# Side-chain changes in an antibody Fv directed at urease subunit beta

A phenylalanine in a loop stood out on the surface studied here, an aromatic ring among largely charged and polar neighbours. The surface belonged to urease subunit beta from *Haemophilus influenzae*, and the binder was an antibody Fv. All structures and binding outcomes described below were computed predictions, and none was measured.

Target sequence: MIPGEYQLAEGDILANVGRKTVKIEVTNSGDRPIQVGSHYHFFETNNALKFDRTLARGMRLNVPSGNAVRFEPGEVKSVELVAFGGNQIIYGFHNQIDGKL

Starting Fv: VH: QVQLQQSGPRLVRPSQTLSLTCAISGDSITNSIVTWSWIRQSPSRGLEWLGRTYYYYSWDNDYAVSVKSRITVNPDTSRNQFTLQLNSVTPEDTALYYCARYGPPDDSVPPPYFNYWGQGTLVTVSS VL: QSALTQPASVSGSPGQSITISCTGTSSDIGFGDYVNWYQQHPDKAPKVLLYEVSKRPSGVSSRFSGSKSGNTASLTISGLQAEDQADYHCSSPARGNTYVFGGGTKLTVL

In silico complex, binder last:
Amino acid sequence: MIPGEYQLAEGDILANVGRKTVKIEVTNSGDRPIQVGSHYHFFETNNALKFDRTLARGMRLNVPSGNAVRFEPGEVKSVELVAFGGNQIIYGFHNQIDGKL
Amino acid sequence: QVQLQQSGPRLVRPSQTLSLTCAISGDSITNSIVTWSWIRQSPSRGLEWLGRTYYYYSWDNDYAVSVKSRITVNPDTSRNQFTLQLNSVTPEDTALYYCARYGPPDDSVPPPYFNYWGQGTLVTVSS
Amino acid sequence: QSALTQPASVSGSPGQSITISCTGTSSDIGFGDYVNWYQQHPDKAPKVLLYEVSKRPSGVSSRFSGSKSGNTASLTISGLQAEDQADYHCSSPARGNTYVFGGGTKLTVL
């Protein structure tokens, strides 16, 4: 546990303390499970995931590094997102929002 | 500069379909960081969000529960516009109808809001 | 009825502070910090006043402030001026990928 309630240095984000967070409701409308890792840009997730994408730009899952959230077919699940720290550099696998936002 | 221009009839008879069009200039209807909504306003209900269309690799829609069985919002990419269809109207559908863009004001990460609105169309449903 | 409850009207004198409440549920206002407030003058479309509960877009006076506790959001206008006479609408995303508005509050400046 890193002490303090404020965000640590921008590059030290184990707990994501003090960063902007949002809560969204996500539905997997597809017929297959979808897993999203902790560092993935949530805006760019599979479009079978239905949620307010306008809230997810520049955001990732607020879970410990290396963890993931799995969305089963038809599942409705609330998740918490957190803003990327530092320079807002996003390593998305669609390349649509590569680099600075 | 983004502008939304509405068109469509102002008088519709009960049981018929209300149809309105919103033409977009200064932005693309396929802009993936925004959504395109219809909102109506009446003295008895105030502002009421009806539904939206948006594009992210494919088109999708979300509709308010109160109108979900009667509403369709359709994009038209070739004309850069979107339409409202509300079937089986009654006098309770009489309202001032707006189209609006829901999105951030720029490329930064502020939360979205309705930042551009059409001029409004007062639609009367009456015999 | 509207999904979010606002008082139908509120009034105040120039220089006073007034507060407009907006009450929803855990499925909208209580779900997250996304309350937006819109100001609407007669015969005009609504214009965003506050977003994300309390943030002001560029050009909005610091006399406008917002807060939220549980399922209730509040808009406070300090130093009330004649041009503040308008309708005020709260709004929030809601569960099920939907969006809701309050019924609106007519502010009269006496």

Heavy- and light-chain residues carry the prefixes H: and L:, and target residues have none. Numbering is sequential along each chain and follows no antibody scheme. Each variant was built from, and compared with, the best design so far, called the reference.

## H:Y57G

The change H:Y57G, in CDR-H2, left predicted binding about the same. H:Tyr57 had hydrogen-bonded to Gln96, whereas glycine only grazed Asn47 and Asn95. The Fv shifted, and new contacts, including a salt bridge from H:Arg52 to Asp52, may have offset the loss. The starting design remained the reference.

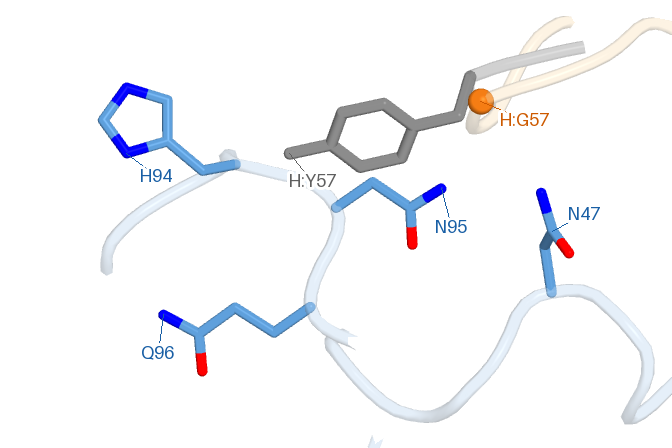
H:Y57G beside Asn47, His94, Asn95 and Gln96, with the old side chain in gray, the new one in orange and target residues in blue. Only one of the repeated predictions is pictured each time, with dashes for its possible hydrogen bonds; the description keeps to bonds found in a majority of the models.

## H:S32T and H:P112G

Together, H:S32T and H:P112G were predicted to diminish binding and were discarded. Either residue at H:32 only brushed Phe43. In CDR-H3, however, H:Pro112 had rested against Thr54 and Leu55, and glycine made no lasting contact. As the Fv moved, H:Tyr102 also left Thr54. Replacing a rigid ring with flexible glycine plausibly loosened the loop, although neither change was tested alone.

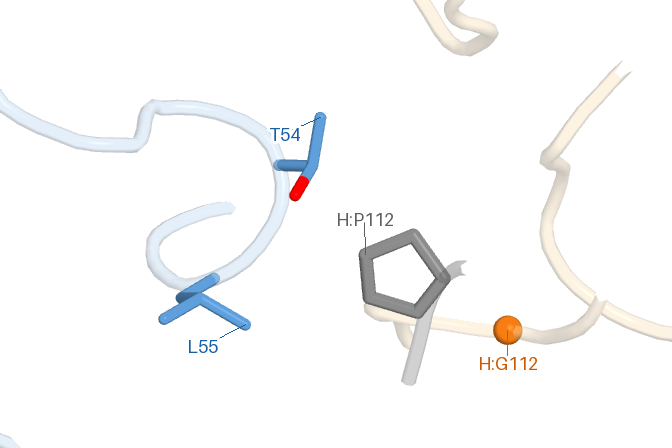
H:P112G with target residues Thr54 and Leu55.

## H:R52V

H:R52V was computed to be probably unfavorable and was not kept. The CDR-H2 arginine had made marginal contact with Asp52, which the short, neutral valine did not maintain. The pose shifted, and the backbone of H:Ser108 lost its hydrogen bond to Arg57. A positive charge near Asp52 may have been useful even without close contact.

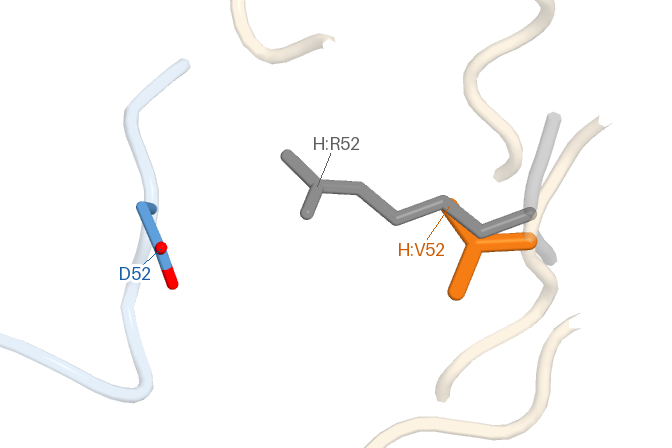
H:R52V near Asp52 of the target.

## L:E52N

With L:E52N, the modelled interaction was essentially unchanged, and the reference stood. The CDR-L2 glutamate had formed a salt bridge with Lys20, which asparagine scarcely reached. Surface ion pairs often contribute little because water competes for both charges, and that may have applied here.

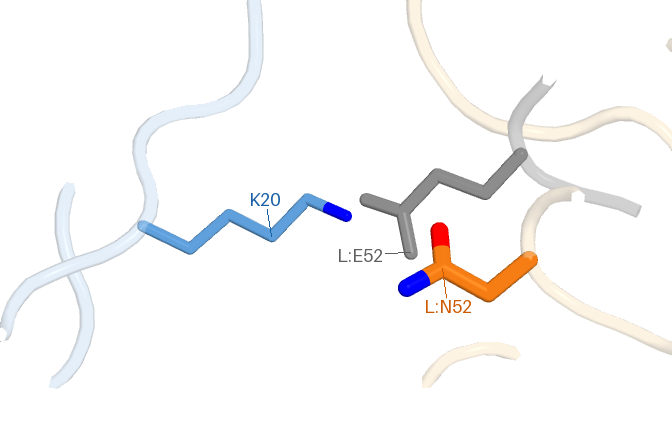
L:E52N beside target residue Lys20.

## L:F31E

The modelled interaction probably got weaker with L:F31E, which was set aside. In CDR-L1, L:Phe31 had lain against Lys23, Ile24, Glu25 and Ser78. In a shifted pose, glutamate made only a main-chain hydrogen bond with Lys23. Lost packing could account for the result, as could a negative charge placed near Glu25.

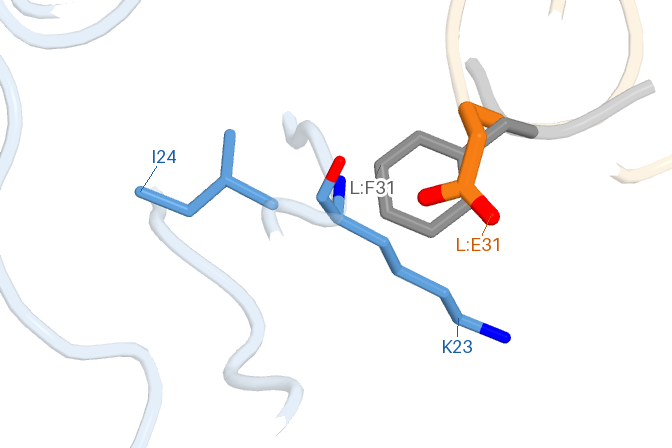
L:F31E with Lys23 and Ile24, the old binder superimposed on the new pose.

## H:I33V and L:P93Y

Combining H:I33V with L:P93Y was computed to be neutral, and neither was retained. The smaller valine in CDR-H1 kept contact with Phe43 but gave up Arg57. In CDR-L3, where proline had made no stable contact, tyrosine lay against Asp52 and Leu55 and hydrogen-bonded to the Glu25 backbone. Gains and losses may have cancelled as the Fv repositioned.

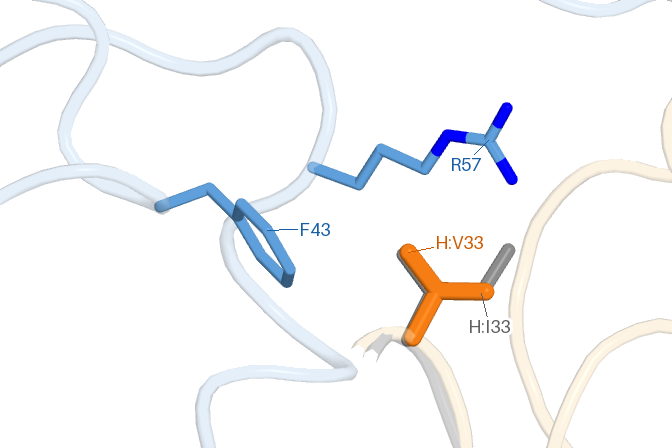
H:I33V with Phe43 and Arg57, the old binder overlaid on the new pose.

## H:D60S and L:R95S

The pair H:D60S and L:R95S made little difference to predicted binding, so the reference stayed. H:Ser60 hydrogen-bonded to Lys50 in place of the aspartate's salt bridge, while L:Ser95 lost both the arginine's packing and its salt bridge with Glu25. Neither ion pair appeared essential, although a new hydrogen bond from H:Ser108 to Arg57 in the shifted pose may have compensated.

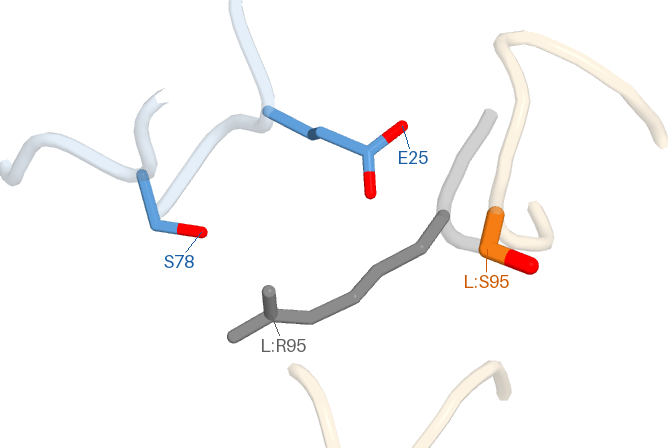
L:R95S with target residues Glu25 and Ser78.

## H:V109L, L:F31R and L:R95I

The variant carrying H:V109L, L:F31R and L:R95I was predicted to boost binding and became the reference. H:Val109 had only skimmed the target, whereas the longer leucine made hydrophobic contact with Leu101. L:Arg31 exchanged the phenylalanine's packing for hydrogen bonds to the Lys23 backbone, and L:Ile95 lay against Glu25 without the former salt bridge.

The Fv also moved, pairing H:Arg52 with Asp52 and switching the hydrogen bond of L:Tyr34 from the backbone of Lys23 to that of Leu55. This comparison alone could not apportion the gain among the changes.

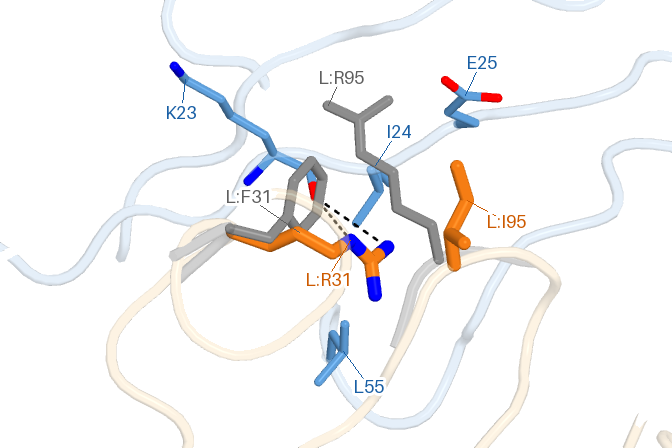
L:F31R and L:R95I with Lys23, Ile24, Glu25 and Leu55, the old binder superimposed on the new pose.

## H:Y56K and H:P111E

When H:Y56K and H:P111E were introduced, the modelled interaction got stronger, and both were carried forward. H:Lys56 still lay against Phe43 but lacked the tyrosine's hydrogen bond to that residue's backbone and its contact with Arg53. H:Glu111, like the proline, hardly met Lys20. Hydrogen bonds appeared elsewhere, from H:Tyr57 to the Glu44 backbone and from the H:Leu109 backbone to Arg57, but contacts at the changed positions did not explain the gain.

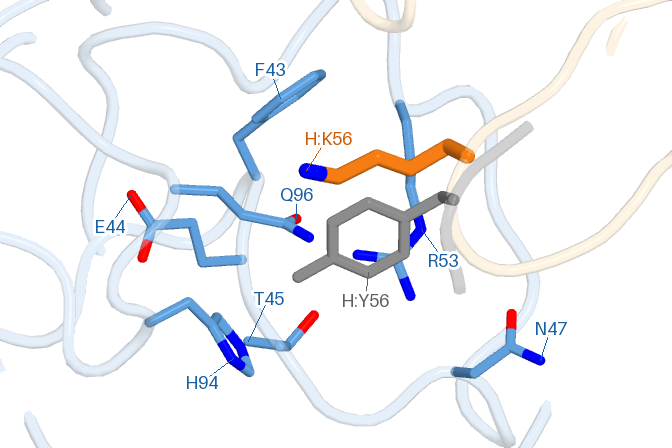
H:Y56K among target residues including Phe43, Glu44, Asn47 and Arg53.

## H:K56Y

The reversion H:K56Y was computed to be slightly favorable and entered the reference. Tyrosine recovered its hydrogen bond to the Phe43 backbone and packed against Phe43, Asn47 and Arg53, a partly polar patch that seemed to suit a ring bearing a hydroxyl. By inference, the preceding gain had come from H:P111E, which remained in place.

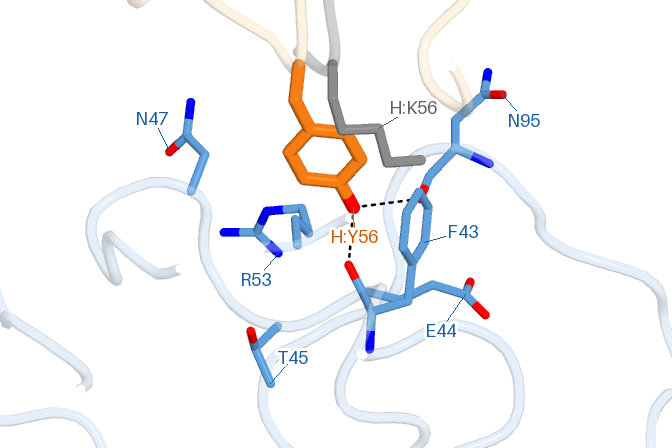
H:K56Y with Phe43, Asn47, Arg53 and neighbouring target residues.

## H:Y57G

Repeated on this reference, H:Y57G again had no clear effect on predicted binding and was not adopted. Glycine gave up the tyrosine's packing against Asn47 and Gln96 and its hydrogen bond to Gln96. Meanwhile CDR-H1 gained contacts with Lys100 and Leu101, possibly making up the difference.

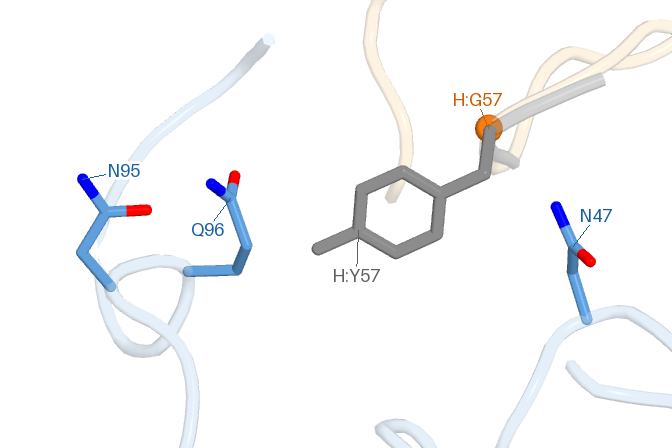
H:Y57G near Asn47, Asn95 and Gln96.

## L:I95S

The modelled interaction held steady with L:I95S, and isoleucine was retained. Serine made only glancing contact with Glu25, against which isoleucine had packed, and L:Asn97 disengaged from Asp52. Together with the earlier serine variant, this suggested that L:95 did not need a large side chain.

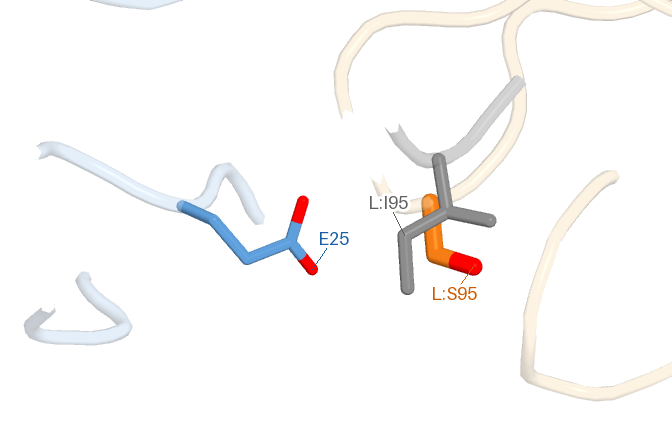
L:I95S beside Glu25 of the target.

## H:E111Y

H:E111Y was predicted neither to boost nor to diminish binding, leaving the reference as it was. Glutamate had lain at the edge of contact with Lys20, and tyrosine found no consistent partner. The negative charge therefore seemed unnecessary. The earlier benefit may instead have come from releasing proline's constraint on the CDR-H3 backbone.

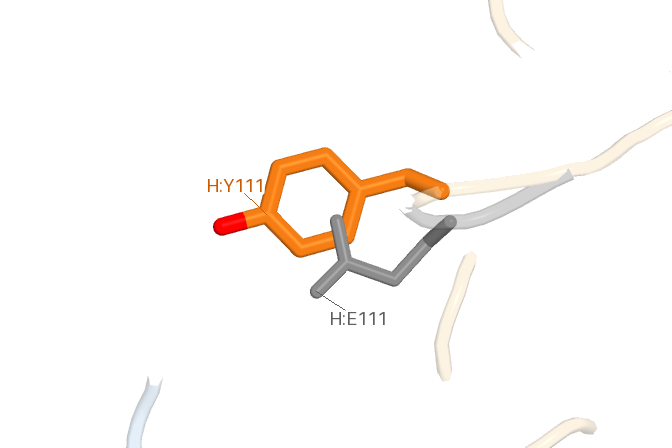
H:E111Y with the old binder overlaid on the new pose and no target residue near enough to be drawn.

## H:Y57N, H:P110Y and L:D33N

The combination of H:Y57N, H:P110Y and L:D33N was computed to be unfavorable and was dropped. H:Asn57 kept contact with Asn47 but lost Gln96. H:Tyr110 added Gly58 to the proline's contact with Arg57, and L:33 remained only lightly in touch with Thr21. Elsewhere, H:Tyr56 and L:Tyr34 lost their hydrogen bonds to the backbones of Phe43 and Leu55, respectively. These indirect losses may have mattered, but no single change could be blamed.

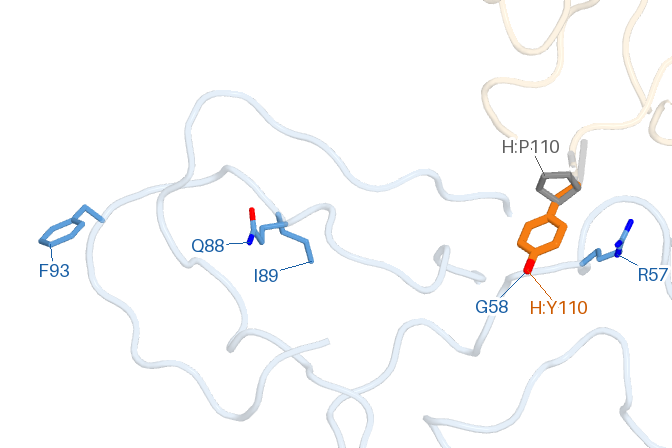
H:P110Y with Arg57, Gly58, Gln88, Ile89 and Phe93.

## L:R31F

On reversion by L:R31F, the modelled interaction got much weaker, so arginine stayed. In the reference, L:Arg31 formed a salt bridge with Glu25 and a side-chain hydrogen bond to the Lys23 backbone. Phenylalanine could supply neither, although it kept the main-chain bond with Lys23 and packed against Lys23 and Ile24. CDR-H3 also lost contacts with Arg57.

This variant isolated L:Arg31 as an important contributor. Given the probable penalty for glutamate earlier, the target strand appeared to prefer a positively charged hydrogen-bond donor here.

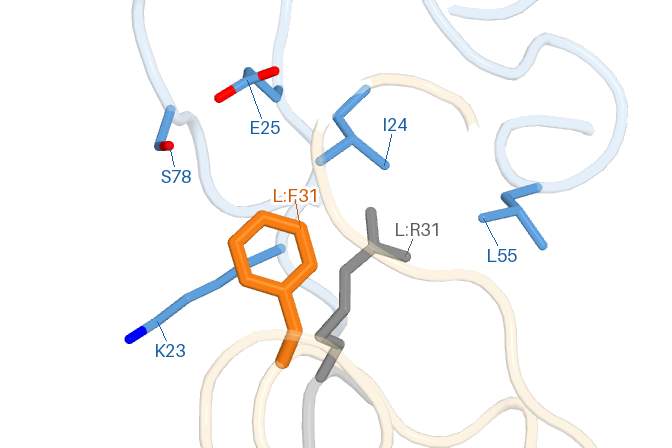
L:R31F with Lys23, Ile24, Glu25, Leu55 and Ser78.

## L:Y34E

Predicted binding was about the same after L:Y34E, which was not taken forward. Tyrosine had packed against Lys20, Val22 and Leu55 and hydrogen-bonded to the Leu55 backbone. Glutamate still touched Leu55 and formed a salt bridge with Lys20, apparently an even exchange, perhaps helped by new heavy-chain contacts with Ile97 and Leu101.

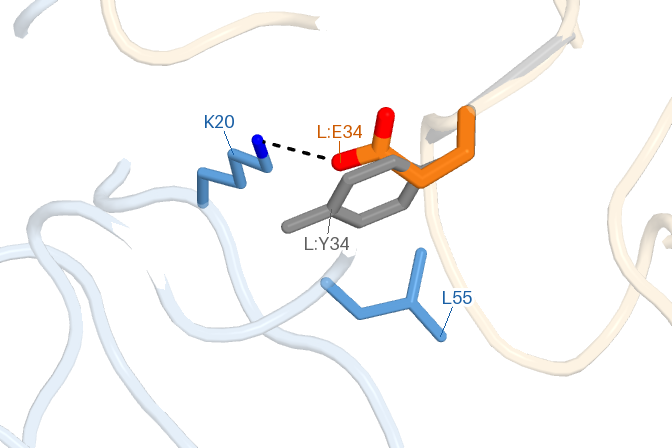
L:Y34E with Lys20 and Leu55, the old binder superimposed on the new pose.

## H:T35S

H:T35S, in CDR-H1, was predicted to boost binding and gave a new reference. Threonine and serine both merely grazed Thr54, so direct contacts did not explain the result. Removing a methyl group may have let other side chains settle, since H:Arg52 now packed against Asp52 and H:Tyr102 against Leu55. Lys50 also exchanged its salt bridge with H:Asp60 for a hydrogen bond with H:Ser58.

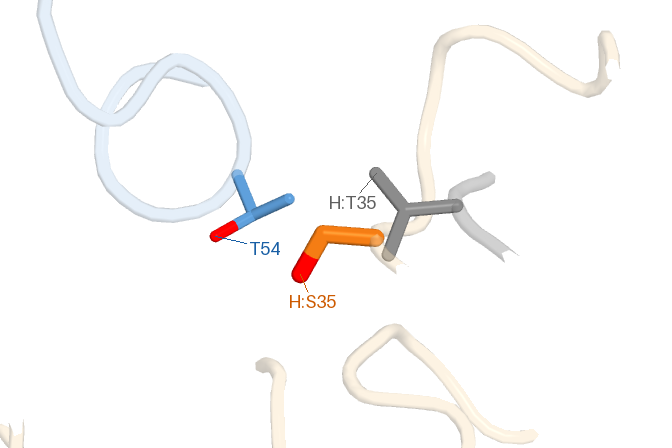
H:T35S near target residue Thr54.

## H:Y57N

On its own, H:Y57N was computed to be neutral, and tyrosine was kept. Both side chains rested against Asn47, although H:Tyr56 lost its hydrogen bond to the Phe43 backbone in the variant. That bond alone thus seemed dispensable. The earlier penalty more likely involved H:P110Y or L:D33N, though the reference had changed in between.

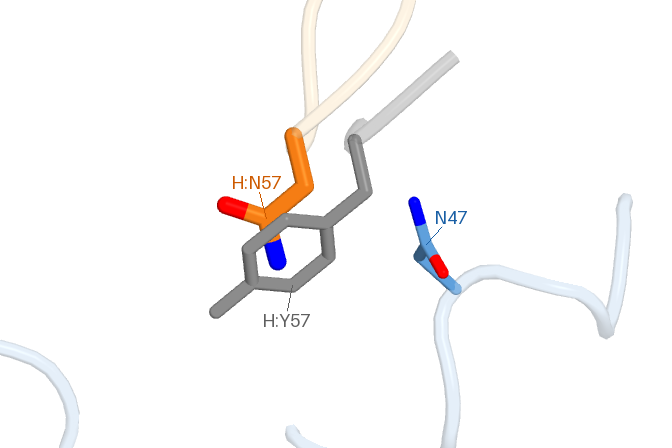
H:Y57N beside Asn47 of the target.

## The design carrying H:T35S, H:V109L, H:P111E, L:F31R and L:R95I

The best design overall was the reference established by H:T35S. It was predicted to bind far better than the starting Fv, and its interface was modelled with confidence.

Final Fv: VH: QVQLQQSGPRLVRPSQTLSLTCAISGDSITNSIVSWSWIRQSPSRGLEWLGRTYYYYSWDNDYAVSVKSRITVNPDTSRNQFTLQLNSVTPEDTALYYCARYGPPDDSLPEPYFNYWGQGTLVTVSS VL: QSALTQPASVSGSPGQSITISCTGTSSDIGRGDYVNWYQQHPDKAPKVLLYEVSKRPSGVSSRFSGSKSGNTASLTISGLQAEDQADYHCSSPAIGNTYVFGGGTKLTVL

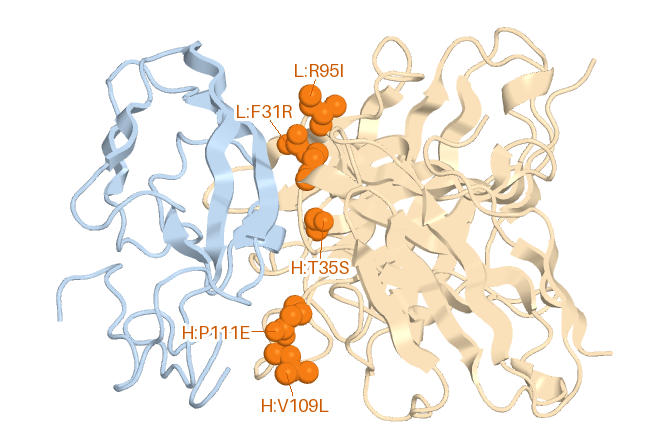
The final complex, with the target in pale blue, the binder in pale orange and side chains that differ from the start as orange spheres.

## What the predictions favored

The clearest preference was for arginine at L:31, hydrogen-bonding to the strand backbone at Lys23 and pairing with Glu25. Around Phe43, tyrosine at H:56 was slightly preferred to lysine, with an aliphatic residue at H:33 also touching the ring. Arginine at H:52, facing Asp52, was probably preferable to valine. Thr54 and Leu55 were covered by H:Tyr102, with L:Tyr34 and L:Pro93 also against Leu55, while H:Leu109 and H:Pro110 engaged Arg57. The leucine's own contribution was never isolated.

The predictions also favored two changes with almost no direct contact: the smaller serine at H:35, and replacement of proline at H:111, where glutamate and tyrosine served about equally. By contrast, H:57 and L:95 tolerated small side chains, L:34 accepted glutamate, and the salt bridges to Lys20 and Lys50 appeared optional.

The choices to avoid, on these predictions, were phenylalanine and probably glutamate at L:31, and probably valine at H:52. Replacing H:Pro110 or H:Pro112 also warranted caution, since both packed against the target and each substitution, made only alongside other changes, accompanied weaker predicted binding.